Researcher: The starting design is a 66-residue minibinder against Cmr5, a CRISPR type III-B protein from Bacillota.

Target: MANLNIDSFVNLLGFNINKGCNNDEKRGFIDKALGVLVNDGVYAYYVFCKAKSKDNNKKSEETEKNDSSIEKIFIEYVVNEINNTKDLKEYFKNELKENNGKINYELFFRNLSKDLHKLLFFRDILERALIYARYHAKAAKKGGSNG

Starting binder: MPETYREAIAALKELEPEEAVDAFVDIILPLAESQEEKQALVDIFRETAPPEFAEAVDEIDKEVNQ

Computed backbone of the complex, before any changes:
Amino acid sequence: MANLNIDSFVNLLGFNINKGCNNDEKRGFIDKALGVLVNDGVYAYYVFCKAKSKDNNKKSEETEKNDSSIEKIFIEYVVNEINNTKDLKEYFKNELKENNGKINYELFFRNLSKDLHKLLFFRDILERALIYARYHAKAAKKGGSNG
Amino acid sequence: MPETYREAIAALKELEPEEAVDAFVDIILPLAESQEEKQALVDIFRETAPPEFAEAVDEIDKEVNQ
């Protein structure tokens, strides 16, 4: 408890997922990704986000320096934050494999799928973070821009 | 292994048909480590895909078996 506050971690994760969603398409994707996670599972979530990020890159080469891709927001950031959190890094150390000093994200999700207990724990974290991110996205939209 | 494959293919249902075919070819098929696994993926995709994917699946099946 004192070393890891899971509620705080989940809330921060959701806040920053929403912060990365800098347009209506990405904000709308939060709900779609949550639906895939709940209905189809964690590996399906990975594939879905990967597919949507790949299609987005093909359509737009004008990505600005502050414009994070769907893959970076919904996959890489999530796994990176686990890797940057002492107790979570230790818990997932066998799933957090590196290639050339970088996390192998596909391998993380593949290895996660082999351990039901870790899979369910990760699913709970991610689902809660996406619910919080959706809440933030709706609150920001309701506040509106006058612009 | 079949459960992971079905889960990966299940994600494609939320995509537009063209996106789903592209994702199957570019993301899902590369997961296979053998010809046998590639065929299993094609078979699962054919089994679970909506009817409008049938022509695309046939083309993919040809490519995998060449």

How does it sit?

Modeller: Every structure and binding outcome here is predicted; none is measured. The binder's first helix lies against target Tyr43, Ala44, Val47 and Phe48, beside Asp40. Its second helix meets target Lys50, Ala51, Lys52 and Lys54, and reaches Glu106. Each design is built on and compared with the best so far, the reference, initially this one.

Researcher: Binder Glu19 forms a salt bridge with target Lys52, near Asp55, while binder Leu31 rests on target Tyr43 and Glu106. Is it correct that E19Y with L31R is predicted to outperform the reference?

Modeller: No, it underperforms by a wide margin. No reliable bound arrangement emerges. Losing the salt bridge may contribute, but this pair cannot separate the two effects.

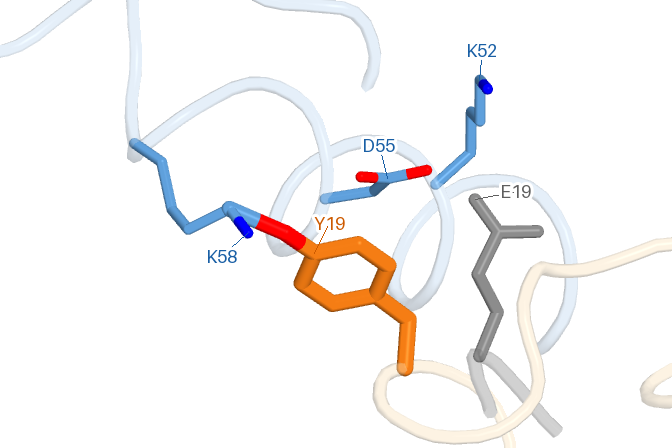
E19Y is shown with the old side chain gray, the new one orange, and target Lys52, Asp55 and Lys58 blue. Dashes in these pictures mark polar contacts in a single prediction; some don't hold up in repeat predictions, and the text doesn't count them.

Researcher: Binder Leu12 only grazes target Val47, and binder Leu31 contacts target Tyr43 and Glu106. Is predicted binding worse after L12Y with L31Y?

Modeller: Yes, much worse. The binder's placement becomes uncertain. Aromatic rings may fit poorly in spaces that held leucines, though either mutation could be responsible.

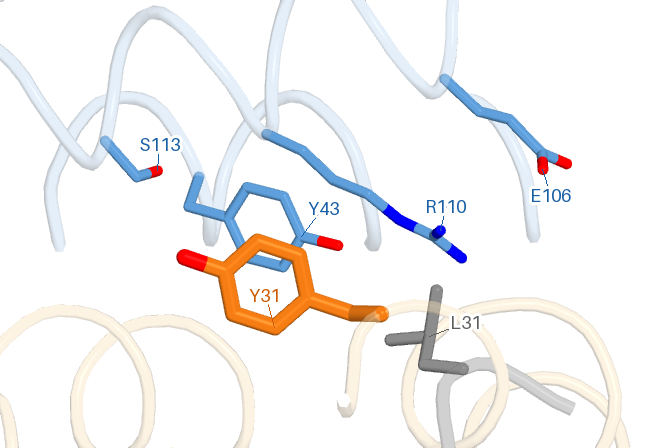
L31Y is shown with target Tyr43, Glu106, Arg110 and Ser113.

Researcher: E19L alone replaces the glutamate paired with target Lys52. Is predicted binding up, down or flat?

Modeller: Sharply down, with no dependable pose. Leucine cannot form a salt bridge, which suggests that attraction to target Lys52 outweighs any repulsion from nearby Asp55.

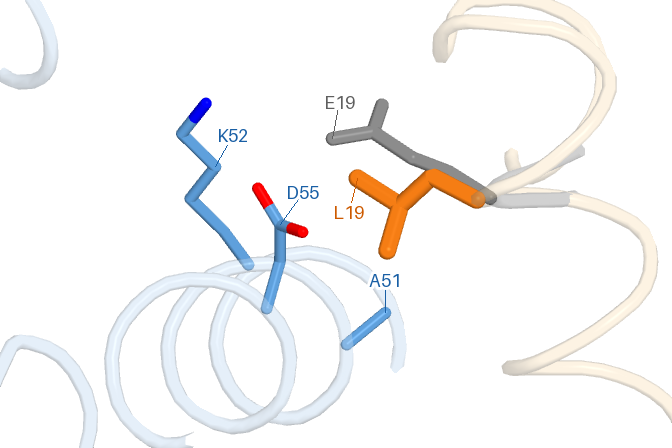
E19L is shown with target Ala51, Lys52 and Asp55.

Researcher: Binder Glu7 hydrogen-bonds to the backbone of target Val42, Tyr43 and Ala44. Binder Glu14 touches target Val36 and Phe48, near Asp40. Would dropping E7L with E14A mean missing a better binder?

Modeller: No, predicted binding declines steeply, and the complex is poorly defined. Leucine's side chain cannot hydrogen-bond and alanine offers little reach, so both losses could matter.

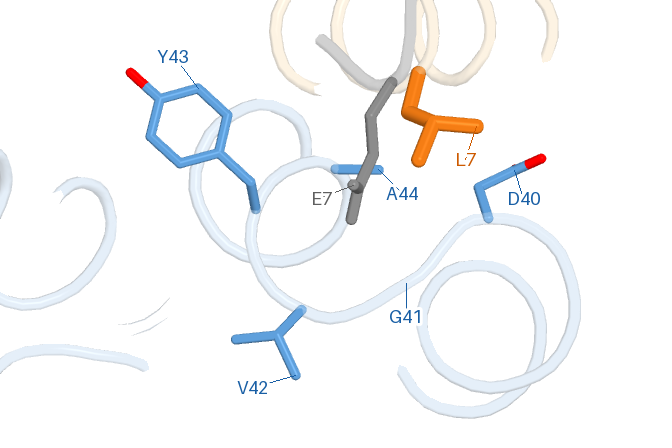
E7L is shown with target Asp40 through Ala44.

Researcher: E7Y alone replaces that backbone-binding glutamate, which also lies against target Gly41. Is this a stronger binder?

Modeller: No, it is predicted to be weaker. Binder Tyr7 leans on target Asp40 without the backbone bonds. Contacts shift along the helix: binder Tyr5 replaces Thr4 against target Tyr43, and binder Ala8 replaces Ala11 against target Ala44 and Val47. The ring probably displaces the helix.

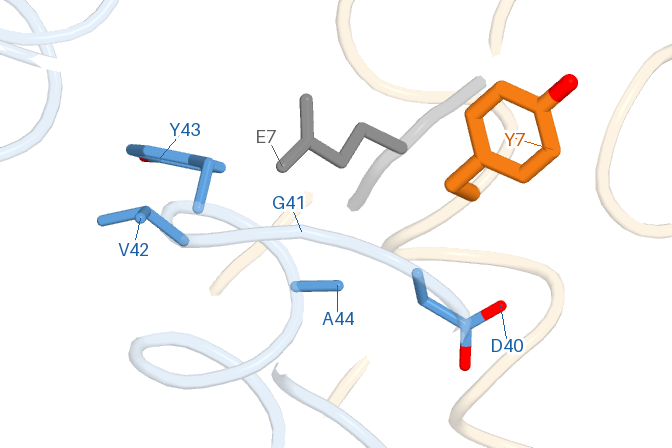
E7Y is shown with target Asp40 through Ala44.

Researcher: Binder Ile27 sits against target Lys50 and Ala51. Is it fair to expect I27E to outperform the reference?

Modeller: No, it is predicted to fall far short, with no convincing docking position. A nearby lysine might seem to invite an acid, but isoleucine probably suits the lysine's hydrocarbon stem and the alanine's methyl group better.

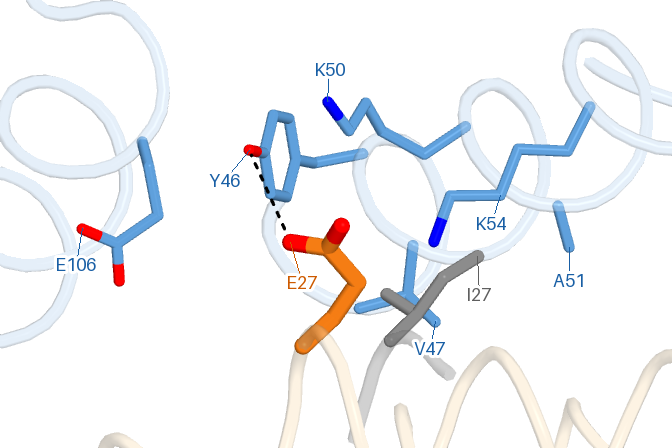
I27E is shown with target Val47, Lys50, Ala51 and Lys54.

Researcher: Binder Glu7 bonds to the target backbone, and binder Ala8 touches target Tyr43. Is modelled binding worse after E7V with A8V?

Modeller: Yes, far worse, and no pose is trustworthy. Valine cannot supply glutamate's hydrogen bonds, and its branching near the backbone is unfavorable in helices. Either could contribute.

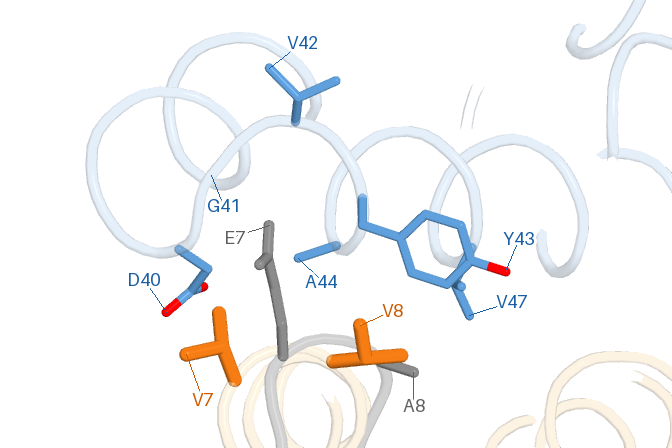
E7V and A8V are shown with target Asp40 through Ala44 and Val47.

Researcher: E14H changes the glutamate lying on target Val36 and Phe48, close to negatively charged Asp40. Up, down or flat for predicted binding?

Modeller: Up. Binder His14 keeps both nonpolar contacts and hydrogen-bonds to target Asp40. The likely benefit is exchanging charge repulsion for a favorable bond without sacrificing packing. This design becomes the reference.

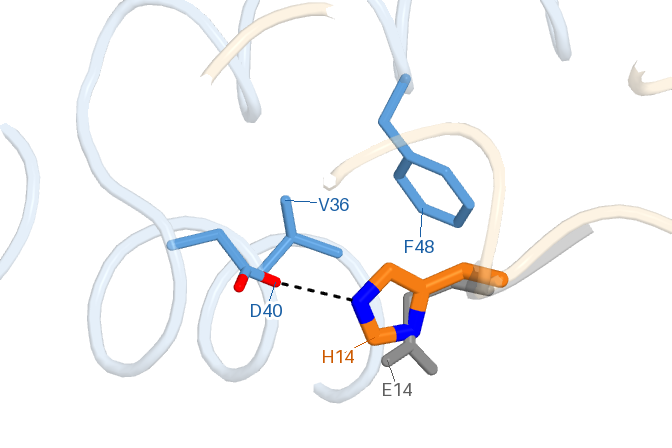
E14H is shown with target Val36, Asp40 and Phe48.

Researcher: A8I enlarges the alanine against target Tyr43. Would skipping it mean missing a better binder?

Modeller: No, computed binding falls a long way. Binder Ile8 still touches target Tyr43, but binder Glu7 loses that contact and binder Ala11 leaves target Phe48. Binder Ile27 gains target Val47, and binder Glu33 pairs with target Lys114, apparently without compensating. Extra bulk may unseat the first helix.

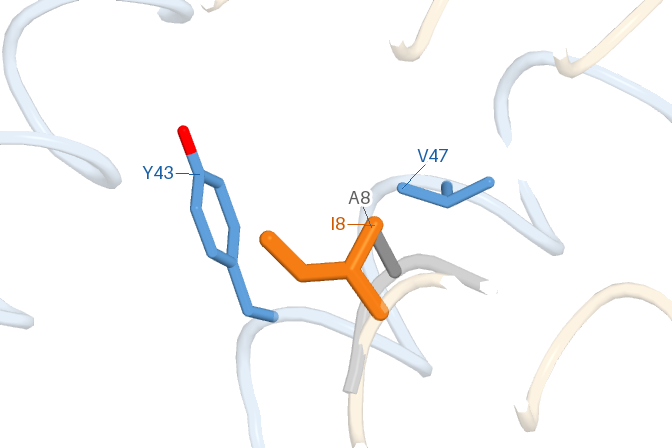
A8I is shown with target Tyr43 and Val47.

Researcher: In the reference, binder Glu7 bonds to target Val42's backbone and touches Tyr43, while binder Leu31 meets target Tyr43 and Glu106. Does E7Q with L31N give a stronger binder?

Modeller: Yes, stronger in the prediction, and both carry forward. Binder Gln7 bonds to the backbone of target Val42, Tyr43 and Ala44 and also contacts Asp40 and Gly41. Binder Asn31 touches target Glu106 and makes a backbone hydrogen bond to target Arg110. A neutral amide may sit more comfortably beside target Asp40, though neither mutation can take sole credit.

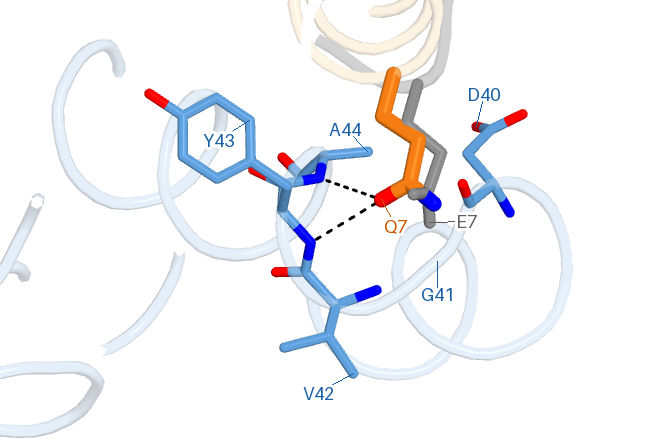
E7Q is shown with target Asp40 through Ala44.

Researcher: Binder Ala32, in a loop, has no consistent target contact. Is it correct that A32L is predicted to outperform the reference?

Modeller: Correct, and it joins the reference. Binder Leu32 makes no lasting contact either, so the interface contacts do not explain the gain.

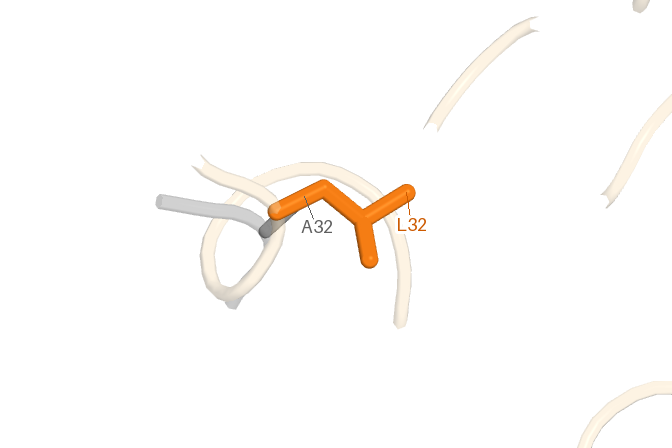
A32L is shown with no target residue close enough to draw.

Researcher: Binder Ala8 touches target Tyr43, and binder Ala11 nestles among target Ala44, Val47 and Phe48. Is predicted binding worse after A8M with A11V?

Modeller: Yes, much worse. Both keep their partners, and binder Arg6 gains a bond to target Asp40's backbone, but binder His14 loses target Val36 and Phe48. Together, the larger side chains may prop that part of the helix away.

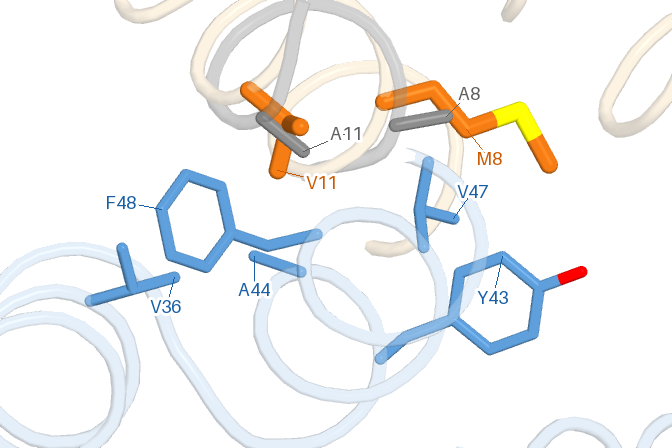
A11V and A8M are shown with target Tyr43, Ala44, Val47 and Phe48.

Researcher: Binder Leu15, in a loop, contacts target Phe48, Ala51 and Lys52. Binder Ala23, in the second helix, just brushes target Ala51. Is modelled binding up, down or flat after L15Y with A23T?

Modeller: Far down. Binder Tyr15 bonds to the backbone of target Phe48 and Lys52, and binder Thr23 rests on target Ala51. However, binder Glu19 loses its salt bridge to target Lys52, which may cost more than the new bonds return.

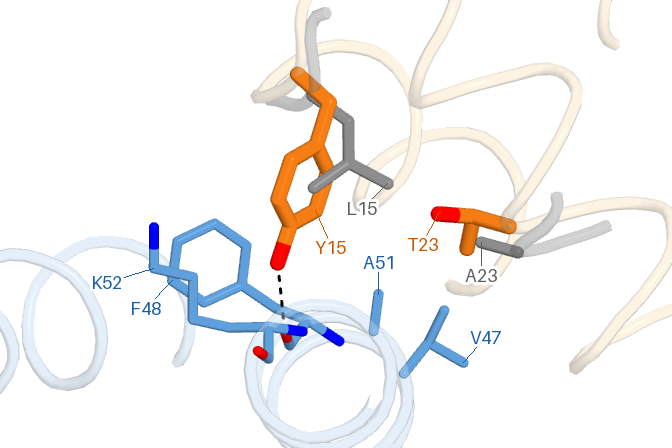
L15Y and A23T are shown with target Val47, Phe48, Ala51 and Lys52.

Researcher: Binder Ala23 skims target Ala51, and binder Ile27 lies on target Lys50 and Ala51. Does A23M with I27Y bind more strongly?

Modeller: No, it is predicted to be far weaker. Binder Met23 takes over target Lys50 and Ala51, while binder Tyr27 meets target Tyr46 and Glu106. This rearranged packing may fit less well than the original.

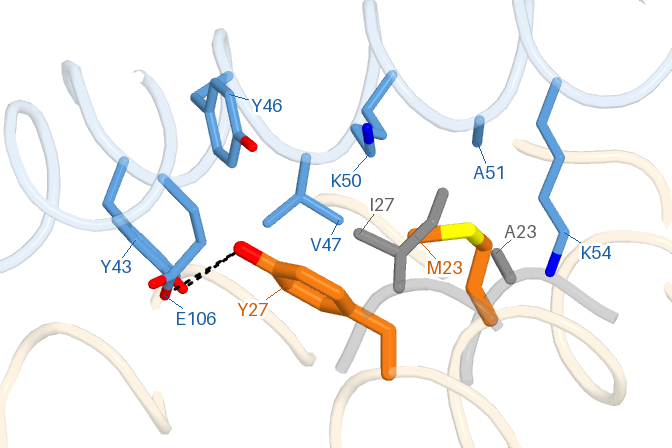
I27Y and A23M are shown with target Tyr46, Lys50, Ala51 and Glu106.

Researcher: Q7N shortens the amide side chain bonded to the backbone of target Val42, Tyr43 and Ala44. Can I say it is predicted to outperform the reference?

Modeller: No, it underperforms heavily. Binder Asn7 only grazes target Asp40, Tyr43 and Ala44. With one less carbon, it probably cannot reach far enough to make those bonds.

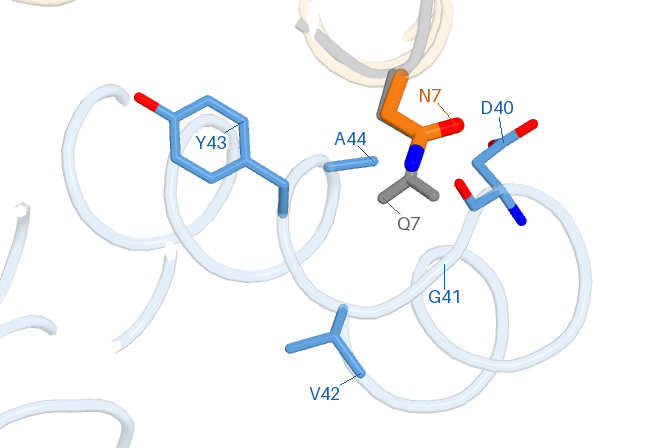
Q7N is shown with target Asp40 through Ala44.

Researcher: Q7M replaces the same backbone-bonded glutamine with methionine. Is predicted binding worse?

Modeller: Yes, by a lot. Binder Met7 fits against target Gly41, Tyr43 and Ala44 but makes none of the hydrogen bonds. Similar length seems insufficient without a polar tip.

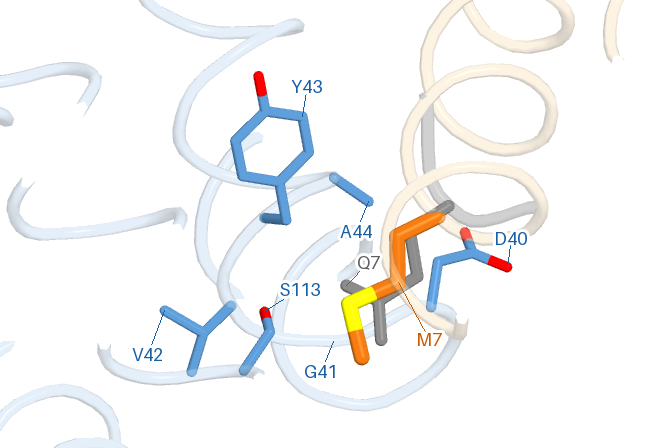
Q7M is shown with target Asp40 through Ala44 and Ser113.

Researcher: Binder Glu19 pairs with target Lys52, and binder Ala23 lightly meets target Ala51. Up, down or flat for computed binding after E19M with A23L?

Modeller: Steeply down, with no reliable placement. That fits the earlier cost of removing binder Glu19, although the added leucine could also interfere.

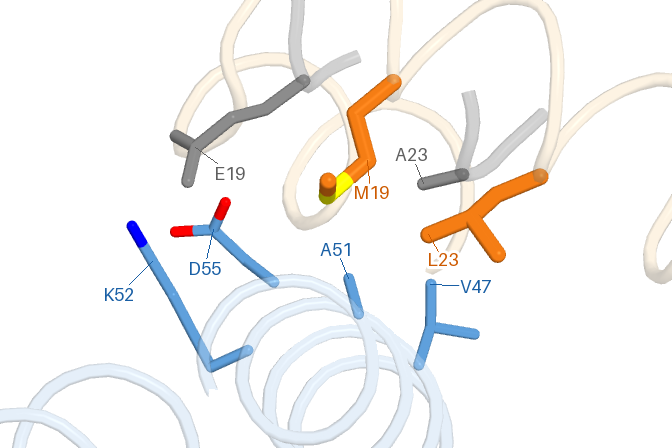
E19M and A23L are shown with target Val47, Ala51, Lys52 and Asp55.

Researcher: A8P with E19I changes the alanine on target Tyr43 and the glutamate paired with target Lys52. Does predicted binding rise, fall or hold?

Modeller: It falls greatly. Binder Pro8 still touches target Tyr43, but binder Thr4 no longer does. Binder Ile19 contacts target Asp55, and binder Asp22 gains a salt bridge to target Lys58. Proline may distort the helix, and the new bridge may not replace the lost one.

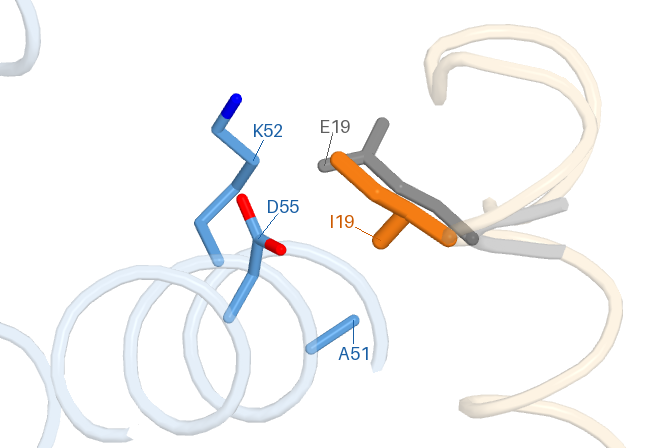
E19I is shown with target Ala51, Lys52 and Asp55.

Researcher: Which design is best overall?

Modeller: The one carrying E7Q, E14H, L31N and A32L. It is predicted to bind far better than the start, with a confidently modelled interface.

Final binder: MPETYRQAIAALKHLEPEEAVDAFVDIILPNLESQEEKQALVDIFRETAPPEFAEAVDEIDKEVNQ

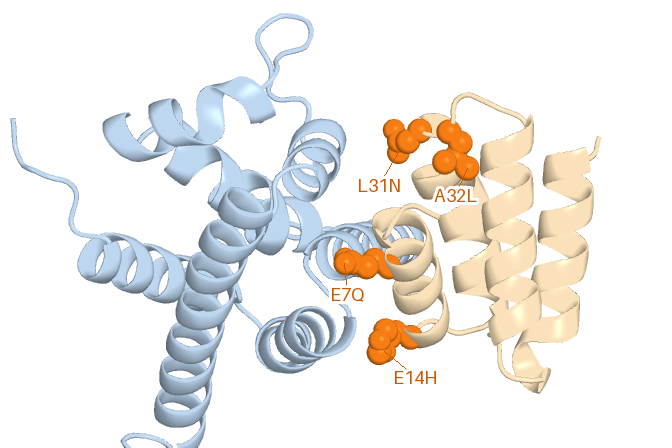
The final complex is shown with the target pale blue, the binder pale orange, and side chains that differ from the start as orange spheres.

Researcher: What does this target want from a binder?

Modeller: The predictions favor precisely placed polar groups around a closely fitting nonpolar patch. At binder position 7, glutamine has the length and hydrogen-bonding tip for the backbone of target Val42 through Ala44. At 14, histidine covers target Val36 and Phe48 while bonding to Asp40. At 19, glutamate pairs with target Lys52.

They also favor keeping binder Ala8 and Ala11 small, and binder Leu15 and Ile27 aliphatic beside target Ala51, though positions 11 and 15 change only in paired mutations. Binder Thr4, Ala10, Asp26 and Ile28 make further contacts but are untested. Binder Asn31 is supported only together with Gln7, and Leu32 helps for no evident reason.

The predictions argue against shortening position 7 or making it nonpolar or aromatic, adding bulk at 8, removing the acid at 19, or introducing one at 27. New contacts often fail to pay when existing ones are lost.